The target is a nuclear transport factor 2 family protein from Sphingobacteriaceae, or possibly one domain of it.

Target sequence: MDAAVTTYIDALNYGKIKGLSAVLDQDLKFTVSQGQTILNYNKTQMIESLKAQENIVQNCKTDYTMIESNPGQAIAKVTMKYDGFSKVNFVTLSNTSKGWKITNISSSYN

The binder is a nanobody that starts as: EVQLVESGGGLVQAGGSLRLSCVASGITDDSNRLAWYRQPPGNERDWVATIFRTYIRYADSVKGRFTVSRDNAKNTLYLQMNSLEPEDTATYYCWDDFRLIWGQGTLVTVSS

A model of the two together, with the target as the first chain:
């Protein structure tokens, strides 16, 4: 599961999108909230968003913690800290026969 | 719904300047990561600059020559392009990372 989270973080921070599709579940739900607005995207839309930022290095400090974990499921909190604000991503993972897959991402700005 | 409309493109001689505008509806003053991209003729789309709140970044090829800014009262993103070179010739696109939308583009041609 660390490999799936690290793959996602590399896509966020460095625009390294190679291998990202393999760690995302086909039915991924990606939710972005900002103020009073909530938008939902599928796997294809998320990958296209990250392709727009391919190889662009983010100038932020990123950490993550596993806030829930059991043999079949995990939740990671990924925080990107910029000067004066943060982007927070809650990442839900499931352990499948093909390894750990990301099934949900909820992103917001603080 | 939300649209991005670029304008300000045109023909300019090398060493000249242009200011591009991207007008957006429904974008709040602190909410969206907005960016400029450009697509040179026959090439892939390249990142130029990004602005989100106080976070501003530029591609190495345009640092010191291009400045991005935002007027939230007008929901407008600007790209001030100075010291233009023929290699800056491209269609320039506005991108909204929150809504995942592109503008239609505005053509900039820099002649020698």
């Amino acid at each position: 599961m660390d490999a799936a989270v690290t793959t996602y973080i590399d896509a966020l921070n460095y625009g390294k999108i190679k291998g990202l599709s393999a760690v995302l579940d086909q039915d991924l739900k990606f939710t972005v909230s900002q103020g009073q607005t909530i938008l939902n995207y599928n796997k294809t839309q998320m990958i296209e968003s990250l392709k727009a930022q391919e190889n662009i290095v983010q100038n932020c400090k990123t950490d993550y913690t596993m806030i829930e974990s059991n043999p079949g499921q995990a939740i990671a909190k990924v925080t990107m800290k910029y000067d004066g604000f943060s982007k927070v991503n809650f990442v839900t993972l499931s352990n499948t026969s093909k390894g750990w897959k990301i099934t949900n991402i909820s992103s917001s700005y603080n | 719904e939300v649209q991005l409309v670029e304008s300000g493109g045109g023909l300019v001689q090398a060493g000249g300047s242009l200011r591009l505008s991207c007008v957006a509806s429904g974008i709040t003053d602190d909410s969206n990561r907005l960016a400029w991209y450009r697509q040179p003729p026959g090439n892939e789309r390249d990142w130029v600059a990004t602005i989100f709140r106080t976070y501003i970044r530029y591609a190495d090829s345009v640092k010191g020559r291009f400045t991005v800014s935002r007027d939230n009262a007008k929901n407008t993103l600007y790209l001030q392009m100075n010291s233009l070179e023929p290699e800056d010739t491209a269609t320039y696109y506005c991108w909204d990372d929150f809504r995942l939308i592109w503008g239609q583009g505005t053509l900039v041609t820099v002649s020698s």

The target's site spans strands bearing Phe30, Tyr41, Tyr82, Phe85, Lys87 and Tyr109, a helical stretch including Ser49, Ala52 and Gln53, and neighbouring loops. Numbering is sequential along each chain and follows no antibody scheme. All structures and changes in binding are computed, not measured. Each design is made from, and compared with, the best so far, called the parent.

## Design 1

What do p.Asp97Glu and p.Phe98Tyr do in CDR3? Together they are predicted to diminish binding. In the parent, Asp97 hydrogen-bonds to target Ser49 and Gln53, while Phe98 rests against target Val32, Ser33, Gln34, Thr37 and Leu39. Both substitutions are conservative, yet the variant cannot be placed reliably, so the cause is unclear.

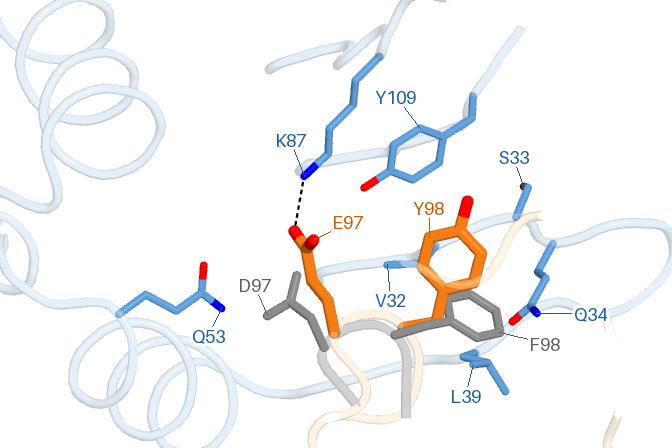
Substitutions p.Asp97Glu and p.Phe98Tyr are shown with old side chains in gray, new ones in orange and target residues, including Val32, Leu39 and Gln53, in blue. Here and below, any dashes link polar atoms that lie close in one sampled model; the discussion ignores those that don't recur across predictions.

## Design 2

How does p.Phe98Gly fare alone? It underperforms in silico. Glycine removes the ring lying against target Val32 and Leu39, and no dependable model of the complex emerges. This particular parent may rely on that packing.

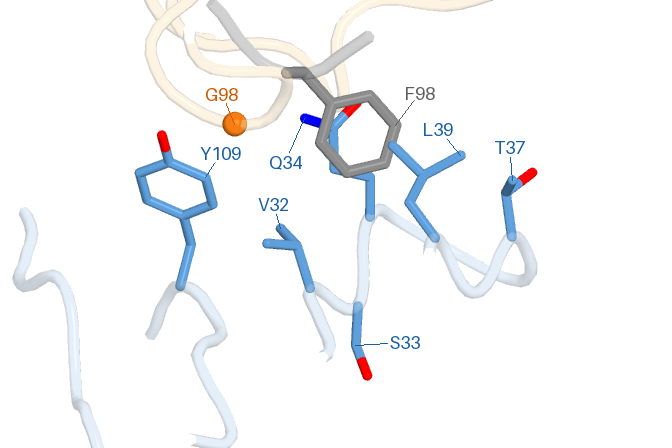
Here p.Phe98Gly appears beside target Val32, Gln34 and Leu39.

## Design 3

What follows from p.Tyr55Leu in CDR2? Binding is predicted to diminish. The parent's Tyr55 touches target Asn59, Tyr82 and Phe85 and hydrogen-bonds to the Asn59 backbone. Leucine has neither ring nor hydroxyl, which may matter here, although the variant's placement is uncertain.

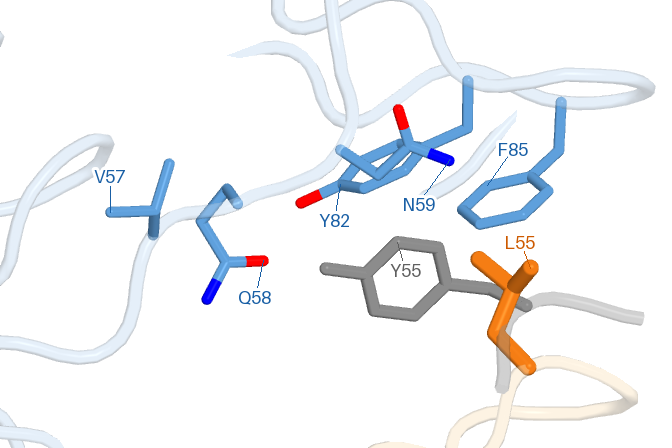
Target Asn59, Tyr82 and Phe85 are drawn with p.Tyr55Leu.

## Design 4

What happens with p.Arg33Phe, p.Phe52Tyr and p.Arg57Ser? The trio is predicted to boost binding greatly, and this design becomes the parent. In CDR1, Arg33 only grazed the target, whereas Phe33 nestles against target Tyr82, Phe85 and Tyr109. Binder Tyr52 keeps the contacts with Phe85 and Tyr109, and position 57 moves from target Asn59 to Asp83.

The whole nanobody shifts: its Arg45, Trp47 and Thr50 now meet target Ile56, Asn59 and Phe85, respectively, while its Tyr37 leaves target Ala52. A neutral ring plausibly suits the aromatic patch better than a charged arginine, but no single substitution can take the credit.

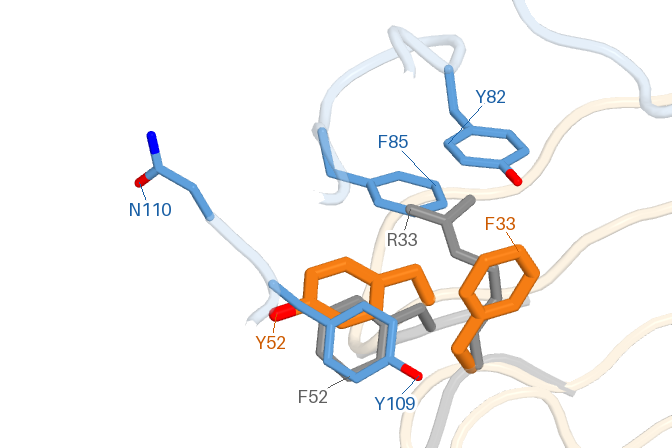
With the old binder laid onto the new pose, p.Arg33Phe and p.Phe52Tyr appear beside target Tyr82, Phe85 and Tyr109.

## Design 5

How do p.Phe33Glu, p.Tyr52Thr and p.Arg99Trp fare? They underperform badly in silico, with no trustworthy placement. The parent's Arg99 only brushes target Leu39 and Tyr41, but its Phe33 and Tyr52 cover the aromatic patch. Trading those rings for a charge and a small polar group probably sacrifices hydrophobic packing.

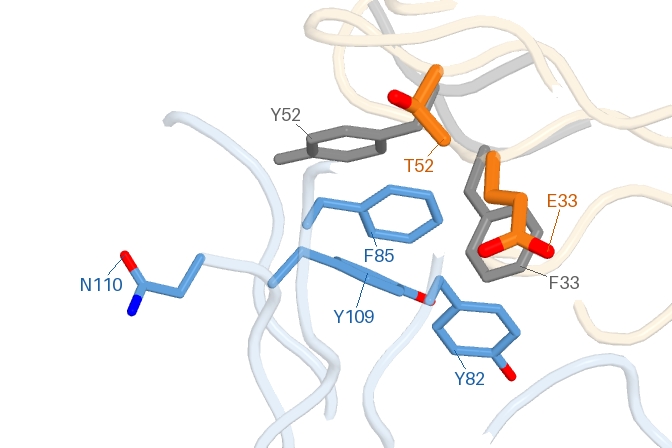
The variant is laid onto the parent's pose to show p.Phe33Glu and p.Tyr52Thr near target Tyr82, Phe85 and Tyr109.

## Design 6

What does p.Leu100Met do in CDR3? It outperforms the parent in silico and is carried forward. Methionine keeps leucine's contacts with target Tyr41 and Ser49 and also reaches Phe30. Its longer, flexible side chain seems to fill this spot better, even though binder Phe98 loses a backbone hydrogen bond to target Tyr41.

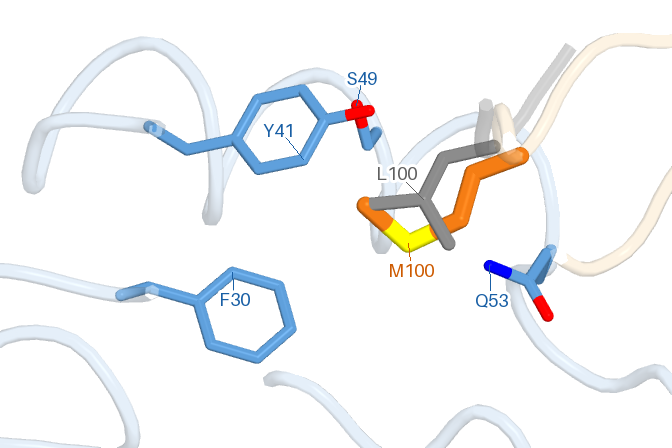
Here p.Leu100Met is seen with target Phe30, Tyr41 and Ser49.

## Design 7

What comes of p.Ser31Arg, p.Phe33Tyr and p.Tyr55Lys? They are predicted to diminish binding sharply. Binder Arg31 engages target Gln34 and Gly35, Tyr33 adds target Lys87, and Lys55 forms a salt bridge with target Asp83. Meanwhile, binder Asp30 and Asn32 lose their hold on Gln34. The new contacts may not repay those losses and the cost of stripping water from polar groups.

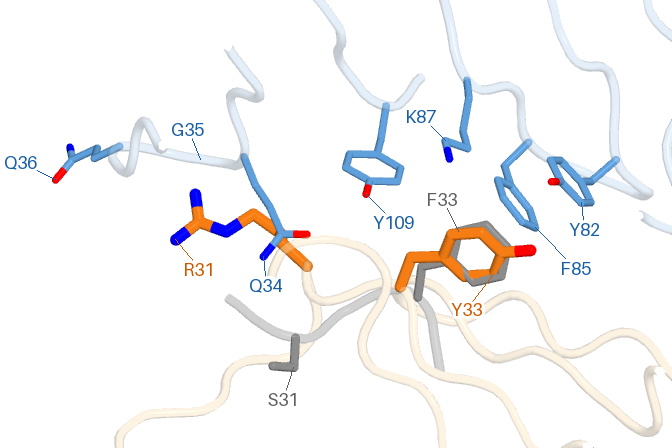
Target Gln34, Tyr82 and Lys87 accompany p.Ser31Arg and p.Phe33Tyr.

## Design 8

What about p.Asn32Tyr, p.Phe33Val and p.Phe98Leu? This design underperforms in silico. Binder position 32 lets go of target Gln34, Val33 retains only Tyr109 of the target's aromatic patch, and Leu98 no longer reaches target Thr37 or Leu39. Thinner packing may outweigh the hydrogen bonds gained elsewhere.

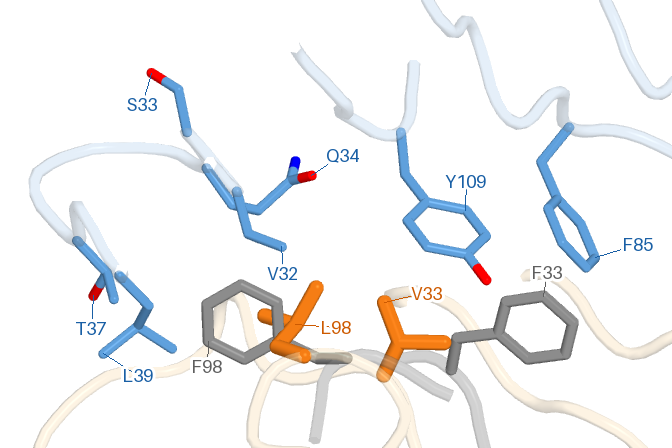
Substitutions p.Phe33Val and p.Phe98Leu appear with target Val32, Phe85 and Tyr109.

## Design 9

What does p.Tyr55His change? Predicted binding is about the same, so the parent stays. Both rings lie against target Gly84, and histidine adds a hydrogen bond to its backbone. That bond may simply replace one to water.

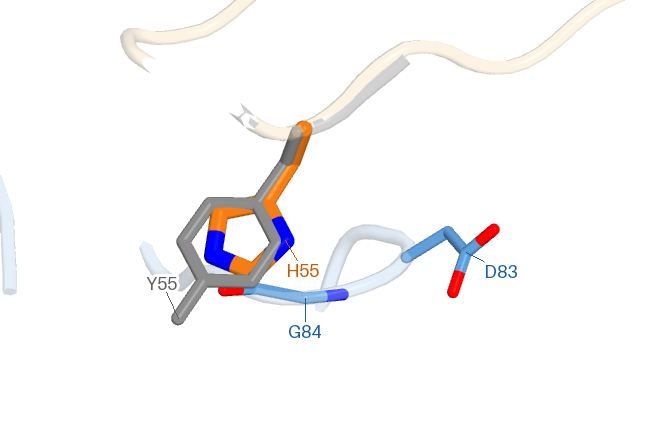
Target Asp83 and Gly84 are drawn beside p.Tyr55His.

## Design 10

How do p.Phe33Leu, p.Tyr52Trp and p.Ser57Ile combine? In silico, they underperform by a wide margin. Binder Leu33 loses target Tyr82, although Ile57 now touches it and Trp52 reaches target Asn110. Binder Thr50 leaves target Phe85, and backbone hydrogen bonds to target Gln34 and Tyr109 disappear. Shape seems to matter here beyond hydrophobic bulk.

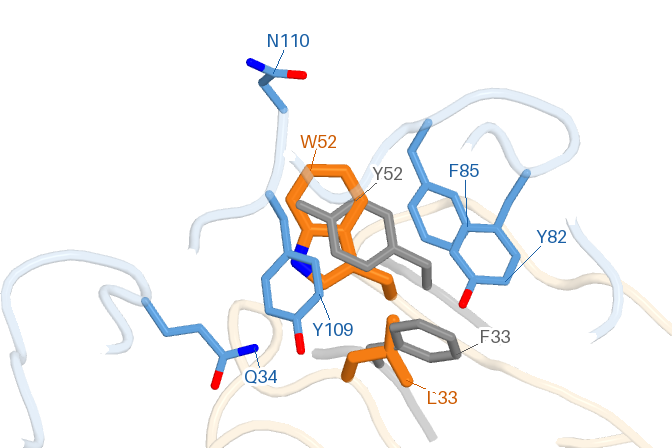
Here p.Phe33Leu and p.Tyr52Trp appear with target Tyr82, Phe85, Tyr109 and Asn110.

## Design 11

What is the effect of p.Ser57Gly with p.Trp95Tyr? Binding is predicted to diminish greatly. Binder position 57 gives up a faint contact with target Asp83, while Tyr95 stays against target Gln53 and adds a hydrogen bond. These local changes hardly explain the drop, though lost contacts at binder Asp30, Asn32 and Thr50 may contribute.

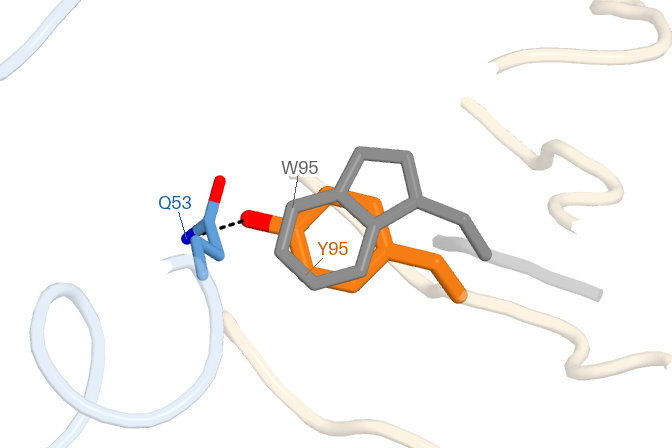
Target Gln53 is shown with p.Trp95Tyr.

## Design 12

What happens when p.Tyr55His and p.Phe98Gly are paired? The design outperforms in silico and becomes the parent. Binder His55 keeps the contact with target Gly84, hydrogen-bonds to its backbone and also touches Phe85. Binder Gly98 gives up the ring's packing, but its backbone now bonds to target Tyr41 as well as Tyr109.

Since p.Tyr55His alone is neutral in the same parent, glycine appears to make the difference, at least alongside histidine. Its flexibility may let the backbone settle against the target's strands. Design 2 tests it before the nanobody shifts, which may explain the opposite outcome.

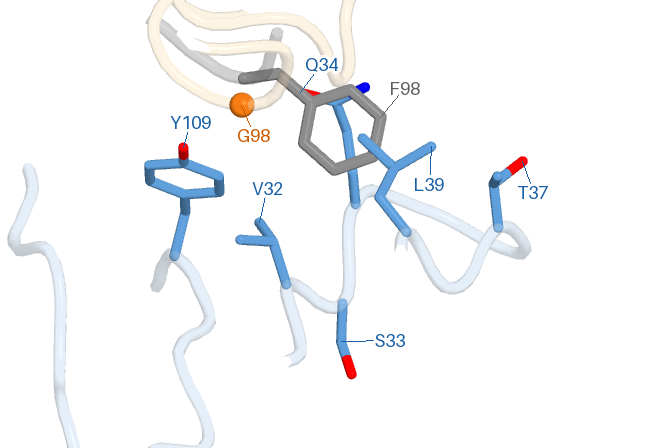
Substitution p.Phe98Gly is drawn with target Val32, Leu39 and Tyr109.

## Design 13

What if p.Phe33Tyr and p.Tyr52Phe move a hydroxyl between the binder's rings? The swap is predicted to diminish binding. Both positions keep their partners in the target's aromatic patch, so the contacts do not explain the result.

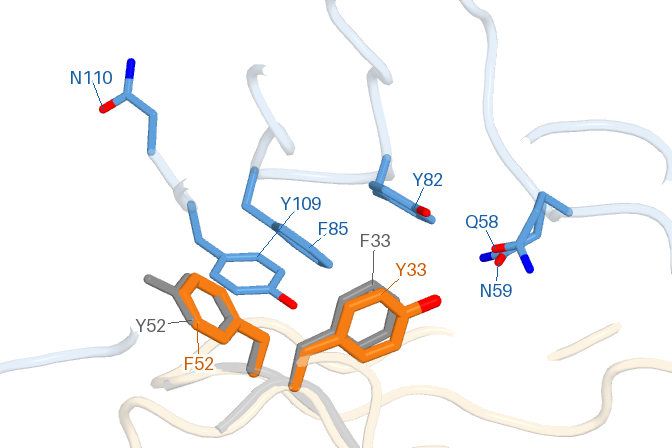
Target Tyr82, Phe85 and Tyr109 are shown with p.Phe33Tyr and p.Tyr52Phe.

## Design 14

How does p.Ser31Ala fare in CDR1? It roughly matches the parent in silico and is not kept. Serine and alanine both merely skim target Gln34 and Gly35, suggesting that the hydroxyl contributes little.

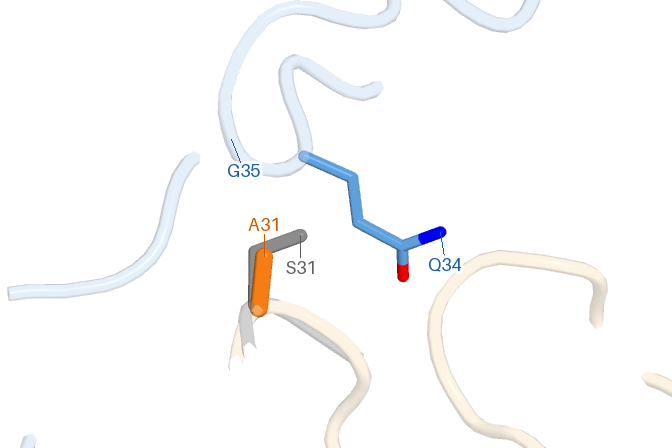
Here p.Ser31Ala sits near target Gln34 and Gly35.

## Design 15

What follows from p.Phe33Val, p.Thr50Glu and p.Asp96Leu? They are predicted to diminish binding steeply. Binder Val33 loses target Tyr82, Leu96 drops a marginal contact with target Gln34, and His55 loses its bond to target Gly84. Binder Glu50 touches target Phe85 as threonine did, but a negative charge probably suits that ring poorly.

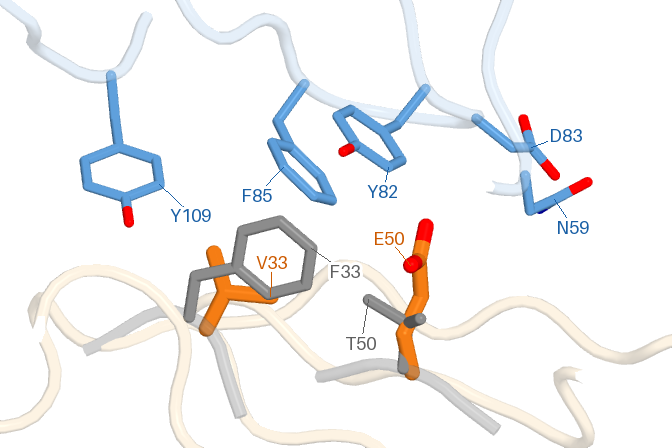
Substitutions p.Phe33Val and p.Thr50Glu appear with target Tyr82, Phe85 and Tyr109.

## Design 16

What do p.Ser31Gly and p.Ser57Tyr do together? They underperform heavily in silico. Binder position 31 remains peripheral. Where Ser57 simply touched target Asp83, Tyr57 also meets Phe85 and hydrogen-bonds to the Asp83 and Gly84 backbones. These added contacts leave the decline unexplained.

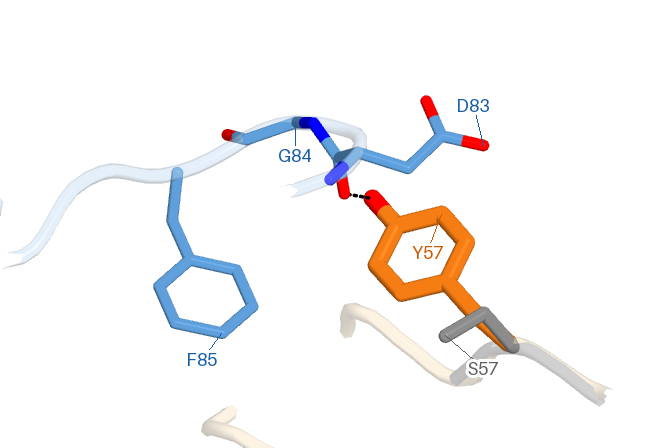
Target Asp83, Gly84 and Phe85 are drawn around p.Ser57Tyr.

## Design 17

What does p.Asp97Tyr do in CDR3? It is predicted to diminish binding greatly. The parent's Asp97 forms a salt bridge with target Lys87 and a hydrogen bond to Tyr109. Tyrosine still leans on Tyr109 but makes neither bond, and binder Phe33 and Tyr52 lose target Tyr82 and Tyr109, respectively. The small acidic side chain likely anchors the loop while leaving room for nearby rings.

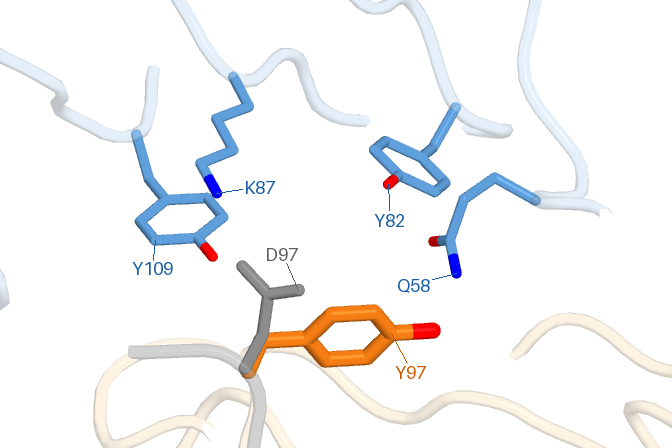
Here p.Asp97Tyr is shown with target Tyr82, Lys87 and Tyr109.

## What the target wants

Design 12 is the best overall, far outperforming the start in silico with a confidently modelled interface. It carries p.Arg33Phe, p.Phe52Tyr, p.Tyr55His, p.Arg57Ser, p.Phe98Gly and p.Leu100Met.

Its sequence is: EVQLVESGGGLVQAGGSLRLSCVASGITDDSNFLAWYRQPPGNERDWVATIYRTHISYADSVKGRFTVSRDNAKNTLYLQMNSLEPEDTATYYCWDDGRMIWGQGTLVTVSS

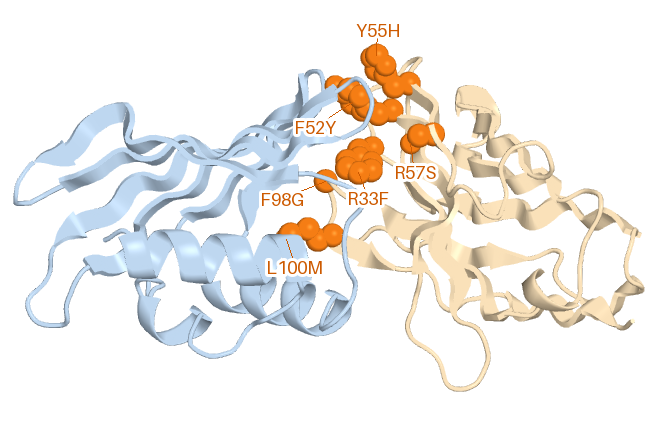
The final complex shows the target in pale blue, the binder in pale orange and the side chains that differ from the start as orange spheres.

The predictions favor aromatic rings at binder positions 33 and 52, phenylalanine and tyrosine respectively, over the target's Tyr82, Phe85 and Tyr109 patch, although neither position is tested alone. In CDR3, they favor a short acid at 97 to pair with target Lys87 and a flexible, hydrophobic methionine at 100 to reach target Phe30. Glycine at binder position 98 is favored in the shifted arrangement with His55, where both residues make hydrogen bonds involving backbone atoms.

Binder position 31 tolerates serine or alanine. The predictions argue against tyrosine at 97, and against combinations that put aliphatic or charged side chains at 33 or bulky ones at 57. Extra contacts alone are a poor guide to predicted binding, especially when they displace existing ones.